# Designing a minibinder against a Bacteroidota general stress protein

The target is the general stress protein FMN-binding split barrel domain-containing protein from Bacteroidota.

Target sequence: MKKASLKTIAEKMKDLDFCMMTTTDGKQVVHSRPMSNNGKVEYDGDSWFFTFEDSNKVRQIEKDDKVSLVYQTDDMLFIECYGSASITTDKKILEDKWVDGLEQWFPEGIETPGICLIKVTSKRVTFWHKEEEGEYVSS

Starting binder: MTREEILEYLLEQYRYLNEVHGLPVSEEKVRERIEAMLDWVEENRPEESPEEVIRRGILFLIMIFL

Structure prediction before any mutation:
Amino acid sequence: MKKASLKTIAEKMKDLDFCMMTTTDGKQVVHSRPMSNNGKVEYDGDSWFFTFEDSNKVRQIEKDDKVSLVYQTDDMLFIECYGSASITTDKKILEDKWVDGLEQWFPEGIETPGICLIKVTSKRVTFWHKEEEGEYVSS
Amino acid sequence: MTREEILEYLLEQYRYLNEVHGLPVSEEKVRERIEAMLDWVEENRPEESPEEVIRRGILFLIMIFL
């Protein structure tokens, strides 16, 4: 696998929004659902997702923090991110990551009861883009 | 389709997802969150057809609760 820089990964990620997030519940069963990064995010090795504390994904992450994110485009770009997830309700972080339009899901903004933020920290990011390929491994 | 019909359709989808997956969120809480989303749509996207609103609601259920 050809070595890729984080800058290269960030360029591949630049216009991506939706991924499939896969979680485990520690019982050798995997679960996947679509997630949005809310656009306009410069990828730096972390991916951020708003949700509710009472969701299945949060319950599953609390049992086993291993997460996979898969992105795919109609331009034959495929990205797999493997990493670990953590949950935060820190209001400063929620404010920092907030994007207009999230009110449709979270009507009271960052004060919406049960709101939380999932942080997925990448350990490995692999991409295939037509004939090009590369892999970034964090420290 | 009326707002009430859309709400009931989305609650039926929640019940199916809960039966299949075992969701920690209660139906009462899901109803509150769907109603808030419908209020937002009526205020900010009044042009959306019932079909478009249902698609938004389905996305809400799978992205936010699964």

All structures and binding outcomes here are computed, not measured.

## The binder's tail, second helix and connecting loop

Problem: Step 1 makes the replacement L66E at the binder's C-terminus. Leu66 rests against target Arg33, and its backbone hydrogen-bonds to target Arg33 and Lys57. How does an acid fare beside these basic residues?

Solution: It is predicted to weaken binding, so the starting design remains the incumbent, the best so far. Glu66 keeps the same contacts but forms no salt bridge, so it may pay for shedding water without any return.

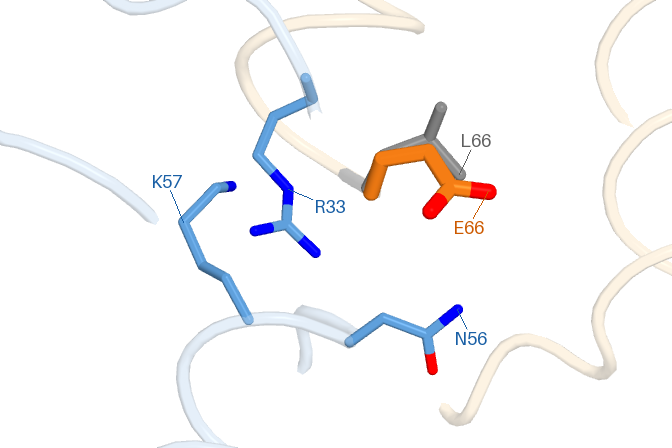
L66E is shown with the old side chain gray, the new one orange, and target Arg33, Asn56 and Lys57 blue. The close-ups each come from a single predicted structure, whose polar contacts are dashed; the description keeps to bonds found in a majority of the models.

Problem: Trp40, in the binder's second helix, lies against target Glu103 and Gln104. What does W40S do?

Solution: Predicted binding weakens. Ser40 hydrogen-bonds to the backbone of target Glu103, but this probably cannot repay the loss of the broad indole surface.

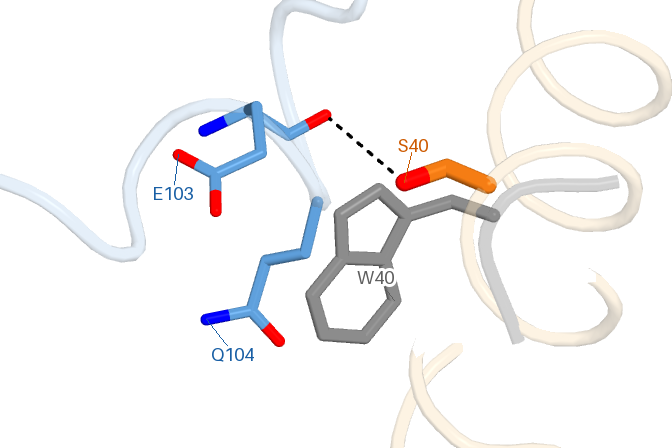
W40S is shown with target Glu103 and Gln104.

Problem: Binder loop residue Val25 touches target Asp54, and Met37 in the second helix grazes target Gln104. Ile64 in the third helix meets target Phe52 and Phe106, with backbone hydrogen bonds to Thr51 and Lys57. What follows from V25H/M37S/I64S?

Solution: Together they are predicted to weaken binding. His25 and Ser37 gain hydrogen bonds to target Asp54 and Gln104 respectively, while Ser64 keeps only Phe52. Lost nonpolar packing may outweigh the polar gains, though no replacement is tested alone.

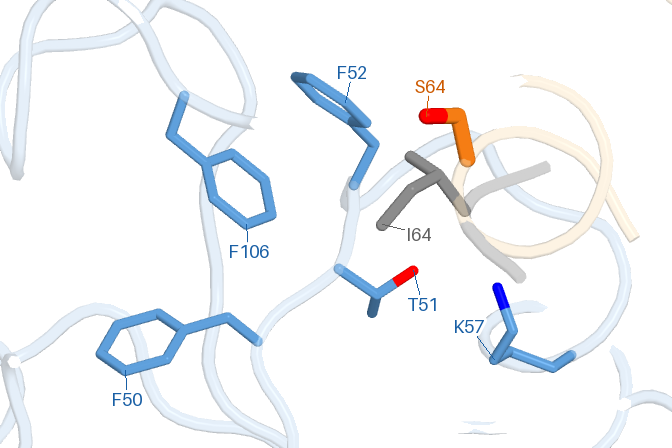
I64S is shown with target Thr51, Phe52, Lys57 and Phe106.

Problem: Leu23, in the binder's loop, leans on target Asn56. Does an aromatic ring, L23F, make a difference?

Solution: Predicted binding is about the same, and the incumbent stays. Phe23 still touches Asn56, whose small polar side chain probably offers a ring little extra surface.

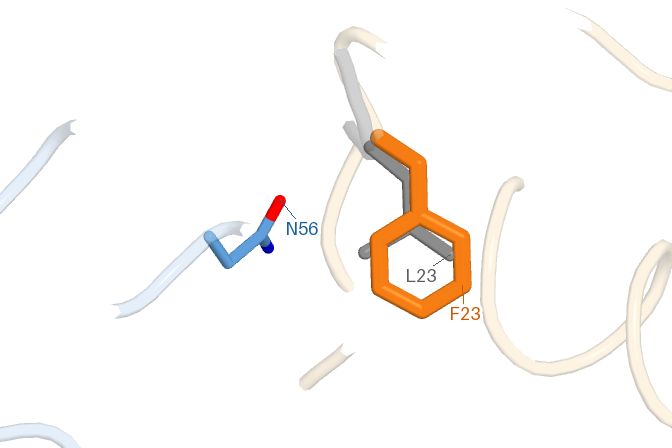
L23F is shown beside target Asn56.

## The third helix and its surroundings

Problem: Binder Met63 nestles among target Phe18, Pro34, Met35 and Trp105, and its backbone hydrogen-bonds to Lys57. What happens with another long side chain, M63R?

Solution: This replacement is predicted to weaken binding greatly. Arg63 retains only Pro34 and the backbone bond, and binder Ile64 loses target Phe106. A charged group is probably a poor match for this hydrophobic pocket.

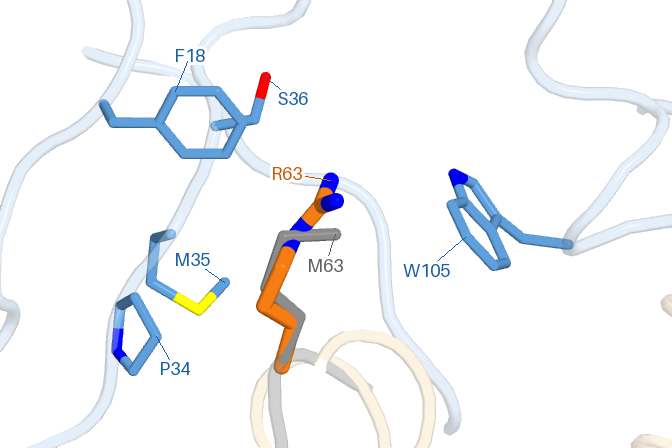
M63R is shown among target Phe18, Pro34, Met35 and Trp105.

Problem: One helical turn away, binder Leu59 just brushes target Phe18. What comes of L59Y?

Solution: Modelled binding hardly changes, and Leu59 stays. Tyr59 finds no lasting target contact, so its extra bulk apparently goes unused.

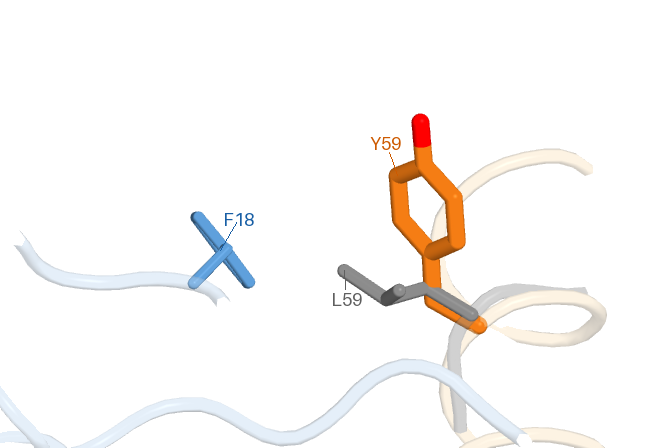
L59Y is shown near target Phe18.

Problem: The next step is N18K/F65Y/L66V. Asn18, in the binder's first helix, has no stable target contact. In the tail, Phe65 bonds backbone to backbone with target Asn56, and Leu66 holds target Arg33 and Lys57. What is the net effect?

Solution: Predicted binding stays about level, so none is kept. Tyr65 adds packing against target Phe52 and Ser55, Val66 preserves leucine's contacts, and Lys18 remains unengaged, while binder Ile64 loses target Phe106. The tail's hydrogen bonds use its backbone, which may explain the tolerance.

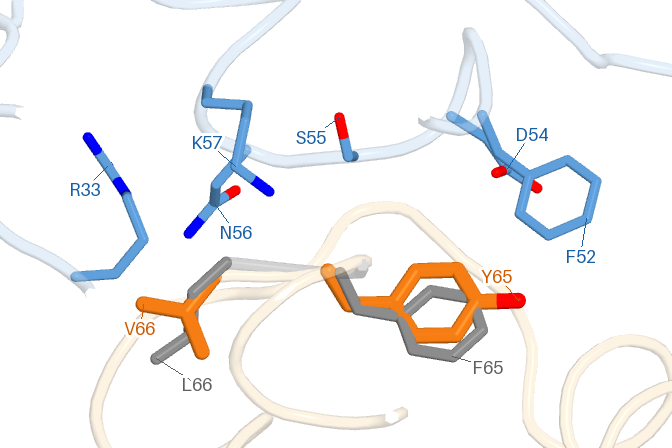
F65Y/L66V is shown with target Arg33, Phe52, Ser55, Asn56 and Lys57.

Problem: Lys29, in the binder's second helix, lightly touches target Asp54. How does K29Y compare?

Solution: Weaker binding is predicted. Tyr29 only skims target Phe52 and Pro113, and binder Arg33 switches its salt bridge from target Asp54 to Glu108. Withdrawing positive charge from around Asp54 is a plausible cause.

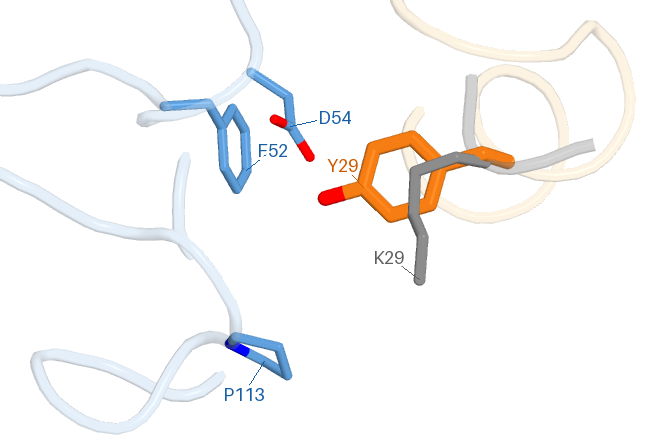
K29Y is shown with target Phe52, Asp54 and Pro113.

Problem: On the binder's third helix, Phe60 contacts target Phe52 and Trp105, Ile62 contacts target Pro34, and Ile64 contacts target Phe52 and Phe106. What does F60L/I62V/I64P do?

Solution: It leaves predicted binding roughly unchanged, and the incumbent stands. Leu60 gives up Phe52, Val62 keeps Pro34, and Pro64 keeps both rings while gaining a backbone hydrogen bond with Phe52. These smaller nonpolar residues seem to cover the patch adequately.

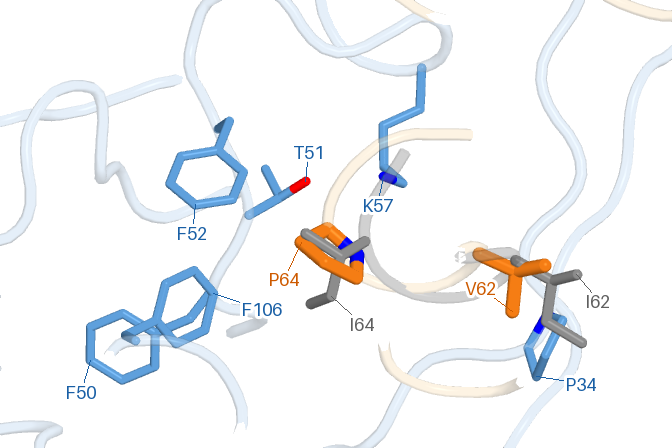
I62V/I64P is shown with target Pro34, Thr51, Phe52 and Phe106.

Problem: M63Y puts a ring where the binder's methionine meets target Phe18, Pro34, Met35 and Trp105. How does the pocket respond?

Solution: Tyrosine is predicted to weaken binding. Tyr63 lies against target Phe52 and Trp105, with a backbone hydrogen bond to Thr51, but abandons Phe18, Pro34 and Met35. A rigid ring probably cannot follow methionine's flexible path into the pocket.

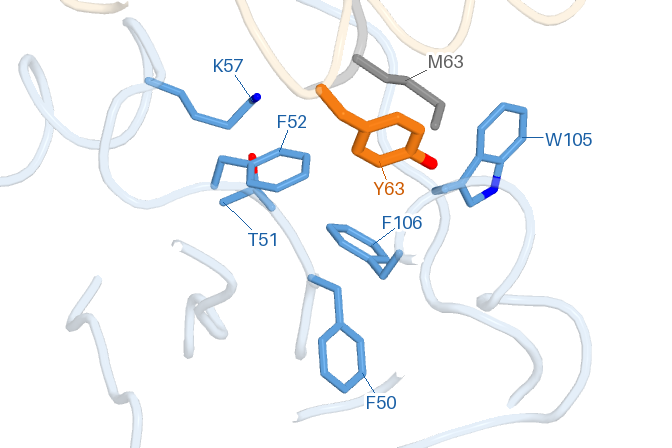
M63Y is shown near target Thr51, Phe52 and Trp105, with the old binder laid onto the new pose.

Problem: Binder Arg56 hydrogen-bonds to target Gln104 and lies along Trp105. Farther along that helix, binder Phe60 and Ile64 together cover target Phe52, Trp105 and Phe106. What results from R56G/F60Y/I64V?

Solution: Little change in binding is predicted, and the set is not adopted. Gly56 scarcely reaches Trp105, Tyr60 keeps phenylalanine's partners, and Val64 loses Phe106 and the bond to target Lys57. Binder Arg45 now hydrogen-bonds to Gln104, which may compensate.

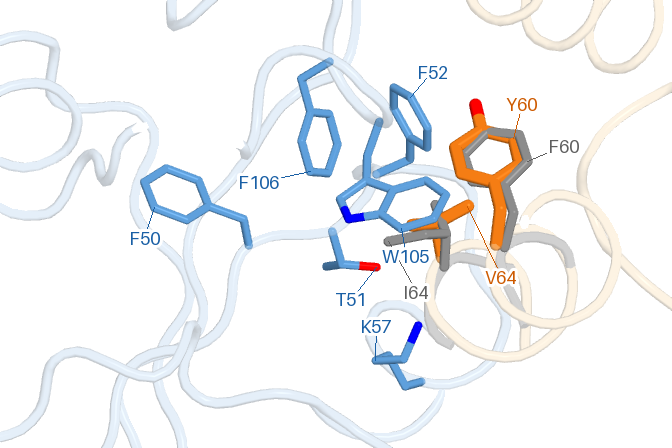
F60Y/I64V is shown with target Phe52, Trp105 and Phe106.

## The polar edge around target Asp54 and Asn56

Problem: Binder Leu66 sits against target Arg33, with backbone bonds to that residue and Lys57. What does a neutral amide, L66N, do here?

Solution: It is predicted to strengthen binding, and this design becomes the incumbent. Asn66 keeps the backbone bonds and trades packing on Arg33 for a hydrogen bond to target Asn56. Binder Ile64 also gains target Trp105. The new bond, which leucine, glutamate and valine did not make, is a likely reason.

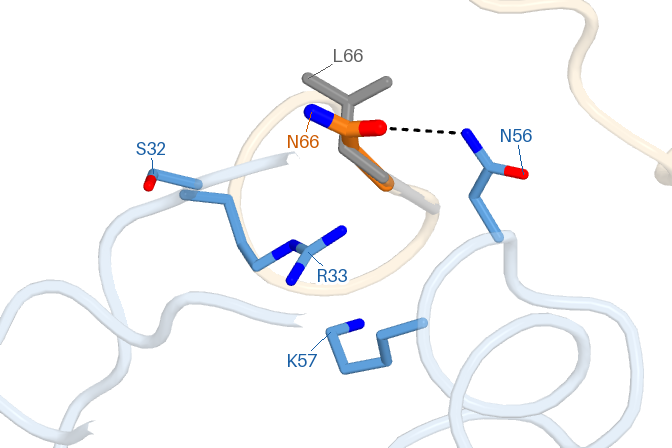
L66N is shown with target Ser32, Arg33, Asn56 and Lys57.

Problem: In this incumbent, His21 of the first helix grazes target Asn56 and Arg59, Met63 contacts target Phe18, Met35, Ser36 and Trp105, and Asn66 bonds to target Asn56. What about H21T/M63Y/N66E?

Solution: Predicted binding weakens sharply. Thr21 makes no lasting contact, Tyr63 shifts toward target Phe52 and Phe106 while keeping Trp105, and Glu66 lacks the Asn56 bond. Tyr63 and Glu66 were each unfavorable alone, so their costs may combine.

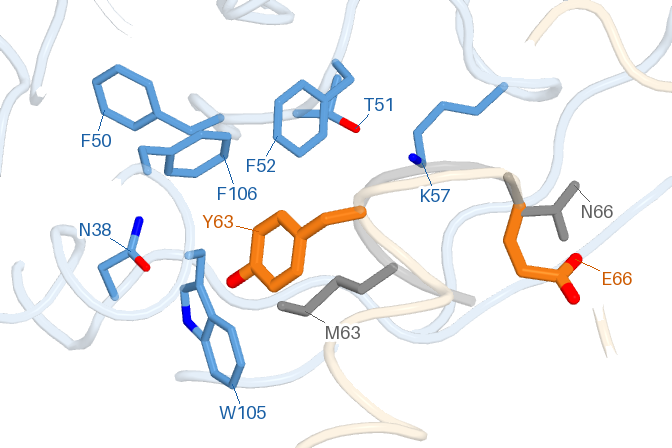
M63Y/N66E is shown near target Phe52, Lys57, Trp105 and Phe106, with the old binder laid onto the new pose.

Problem: Binder Val25 rests on target Asp54. What happens when V25P stiffens the loop?

Solution: Proline is predicted to weaken binding. Pro25 still touches Asp54, but binder Gly22 moves its backbone bond from target Arg59 to Asn56, and binder Leu23 loses Asn56. Similar shifts occur without penalty in other steps, so the contacts do not settle the cause.

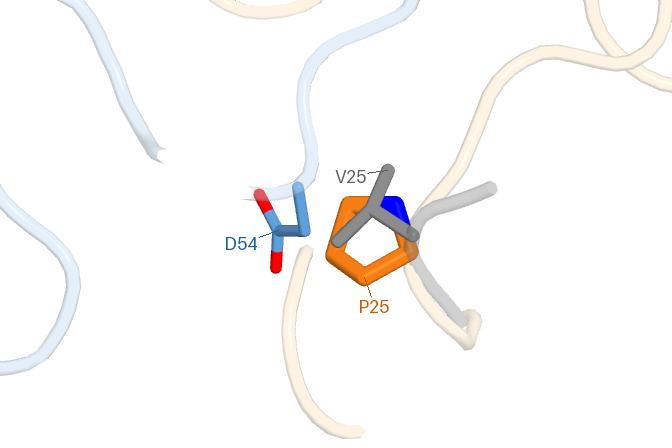
V25P is shown beside target Asp54.

Problem: Next door, binder Pro24 lies across target Asp54, Ser55, Asn56 and Arg59. How does P24R fare?

Solution: Binding is expected to weaken. Arg24 hydrogen-bonds to the backbone of target Glu53 and uses its own backbone to bond to Asn56. However, binder Asn66 loses its bond to Asn56, and binder Gly22 its bond to Arg59. Those losses, or a positive charge beside Arg59, may be responsible.

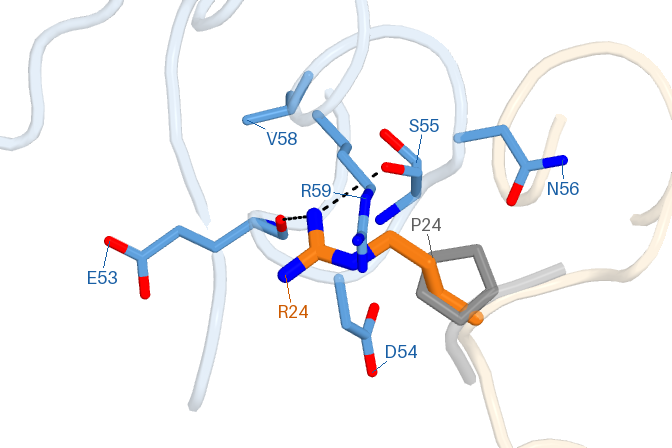
P24R is shown with target Glu53, Asp54, Ser55, Asn56 and Arg59.

## The target's aromatic patch and its rim

Problem: Glu32, in the binder's second helix, has no regular partner on the target. Does E32Y matter?

Solution: The replacement is predicted to weaken binding. Tyr32 makes only glancing contact with target Glu108, while binder Lys29 gains a salt bridge to target Asp54. These contacts do not explain the result.

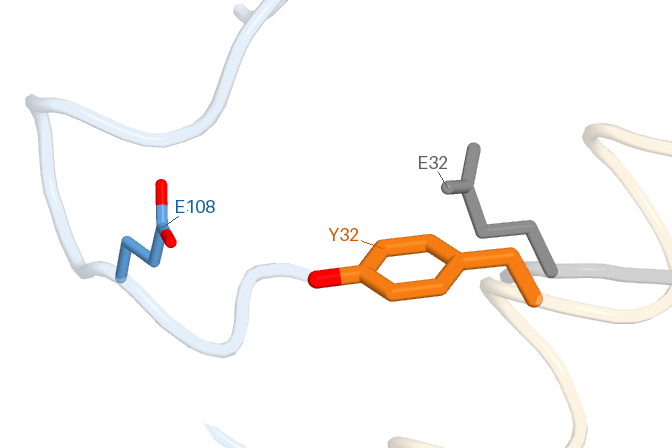
E32Y is shown near target Glu108.

Problem: Binder Pro24 and Val25 both touch target Asp54, with Pro24 also spanning Ser55, Asn56 and Arg59. Binder Ile64 meets target Phe52, Trp105 and Phe106. What if all turn polar, in P24S/V25T/I64N?

Solution: Computed binding is much the same, and the incumbent stays. Ser24 and Thr25 hydrogen-bond to Asp54, and Ser24 also to Asn56, while Asn64 retains only Phe52. Gains in the loop may offset losses at the aromatic patch.

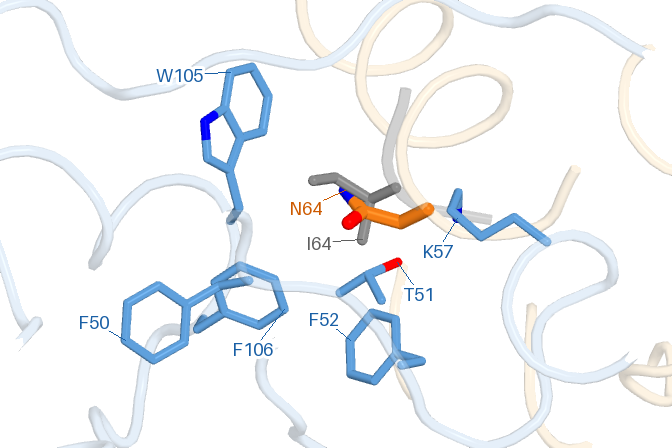
I64N is shown with target Phe52, Trp105 and Phe106.

Problem: In the binder's second helix, Ala36 touches target Pro107 and Met37 touches target Trp105. Binder Ile64 sits against target Phe52, Trp105 and Phe106. What does A36K/M37Q/I64M bring?

Solution: This step is predicted to strengthen binding and gives a new incumbent. Lys36 forms a salt bridge with target Glu108, and Gln37 hydrogen-bonds to the backbone of target Gln104. Met64 keeps the aromatic contacts and adds packing on target Thr51, though it loses the backbone bond to Lys57. Polar pairing at the rim and flexible nonpolar packing may both help, but their shares cannot be separated.

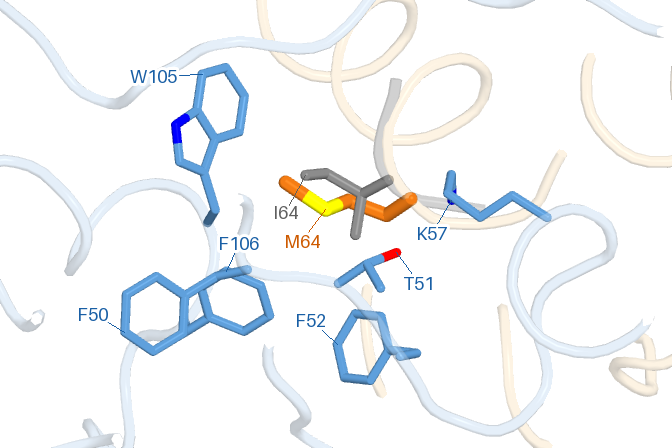
I64M is shown with target Thr51, Phe52, Trp105 and Phe106.

## The whole interface

The best design overall carries A36K/M37Q/I64M/L66N and is predicted to bind far more strongly than the start.

Final binder: MTREEILEYLLEQYRYLNEVHGLPVSEEKVRERIEKQLDWVEENRPEESPEEVIRRGILFLIMMFN

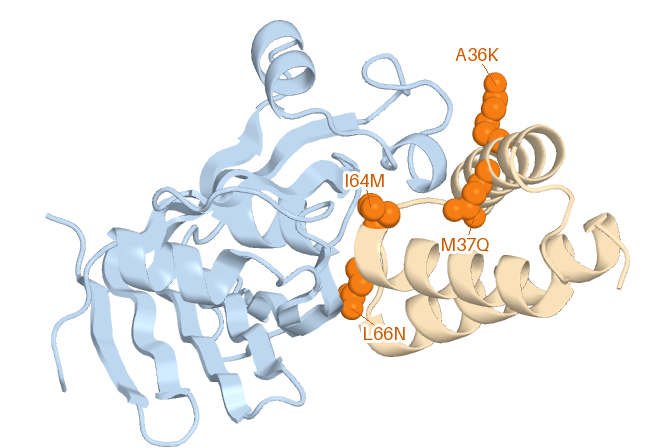
The final complex is shown with the target pale blue, the binder pale orange, and side chains that differ from the start as orange spheres.

The predictions favor a nonpolar third helix on the binder. Flexible Met63 suits the pocket formed by target Phe18, Pro34, Met35 and Trp105. Binder positions 60 and 64 cover target Phe52, Trp105 and Phe106 and tolerate more variety, at least in combinations, with phenylalanine and methionine in the best design.

Around this core, the predictions favor a broad side chain at binder position 40, as in tryptophan, and a neutral asparagine at 66 that reaches target Asn56. They also favor binder Lys36 and Gln37, tested only alongside Met64, and keeping binder Lys29 and Arg33 near target Asp54.

On the binder, the modelled outcomes argue against arginine or tyrosine at 63, glutamate at 66, serine at 40, arginine at 24, proline at 25, and tyrosine at 29 or 32. New hydrogen bonds look most useful when the hydrophobic core stays intact.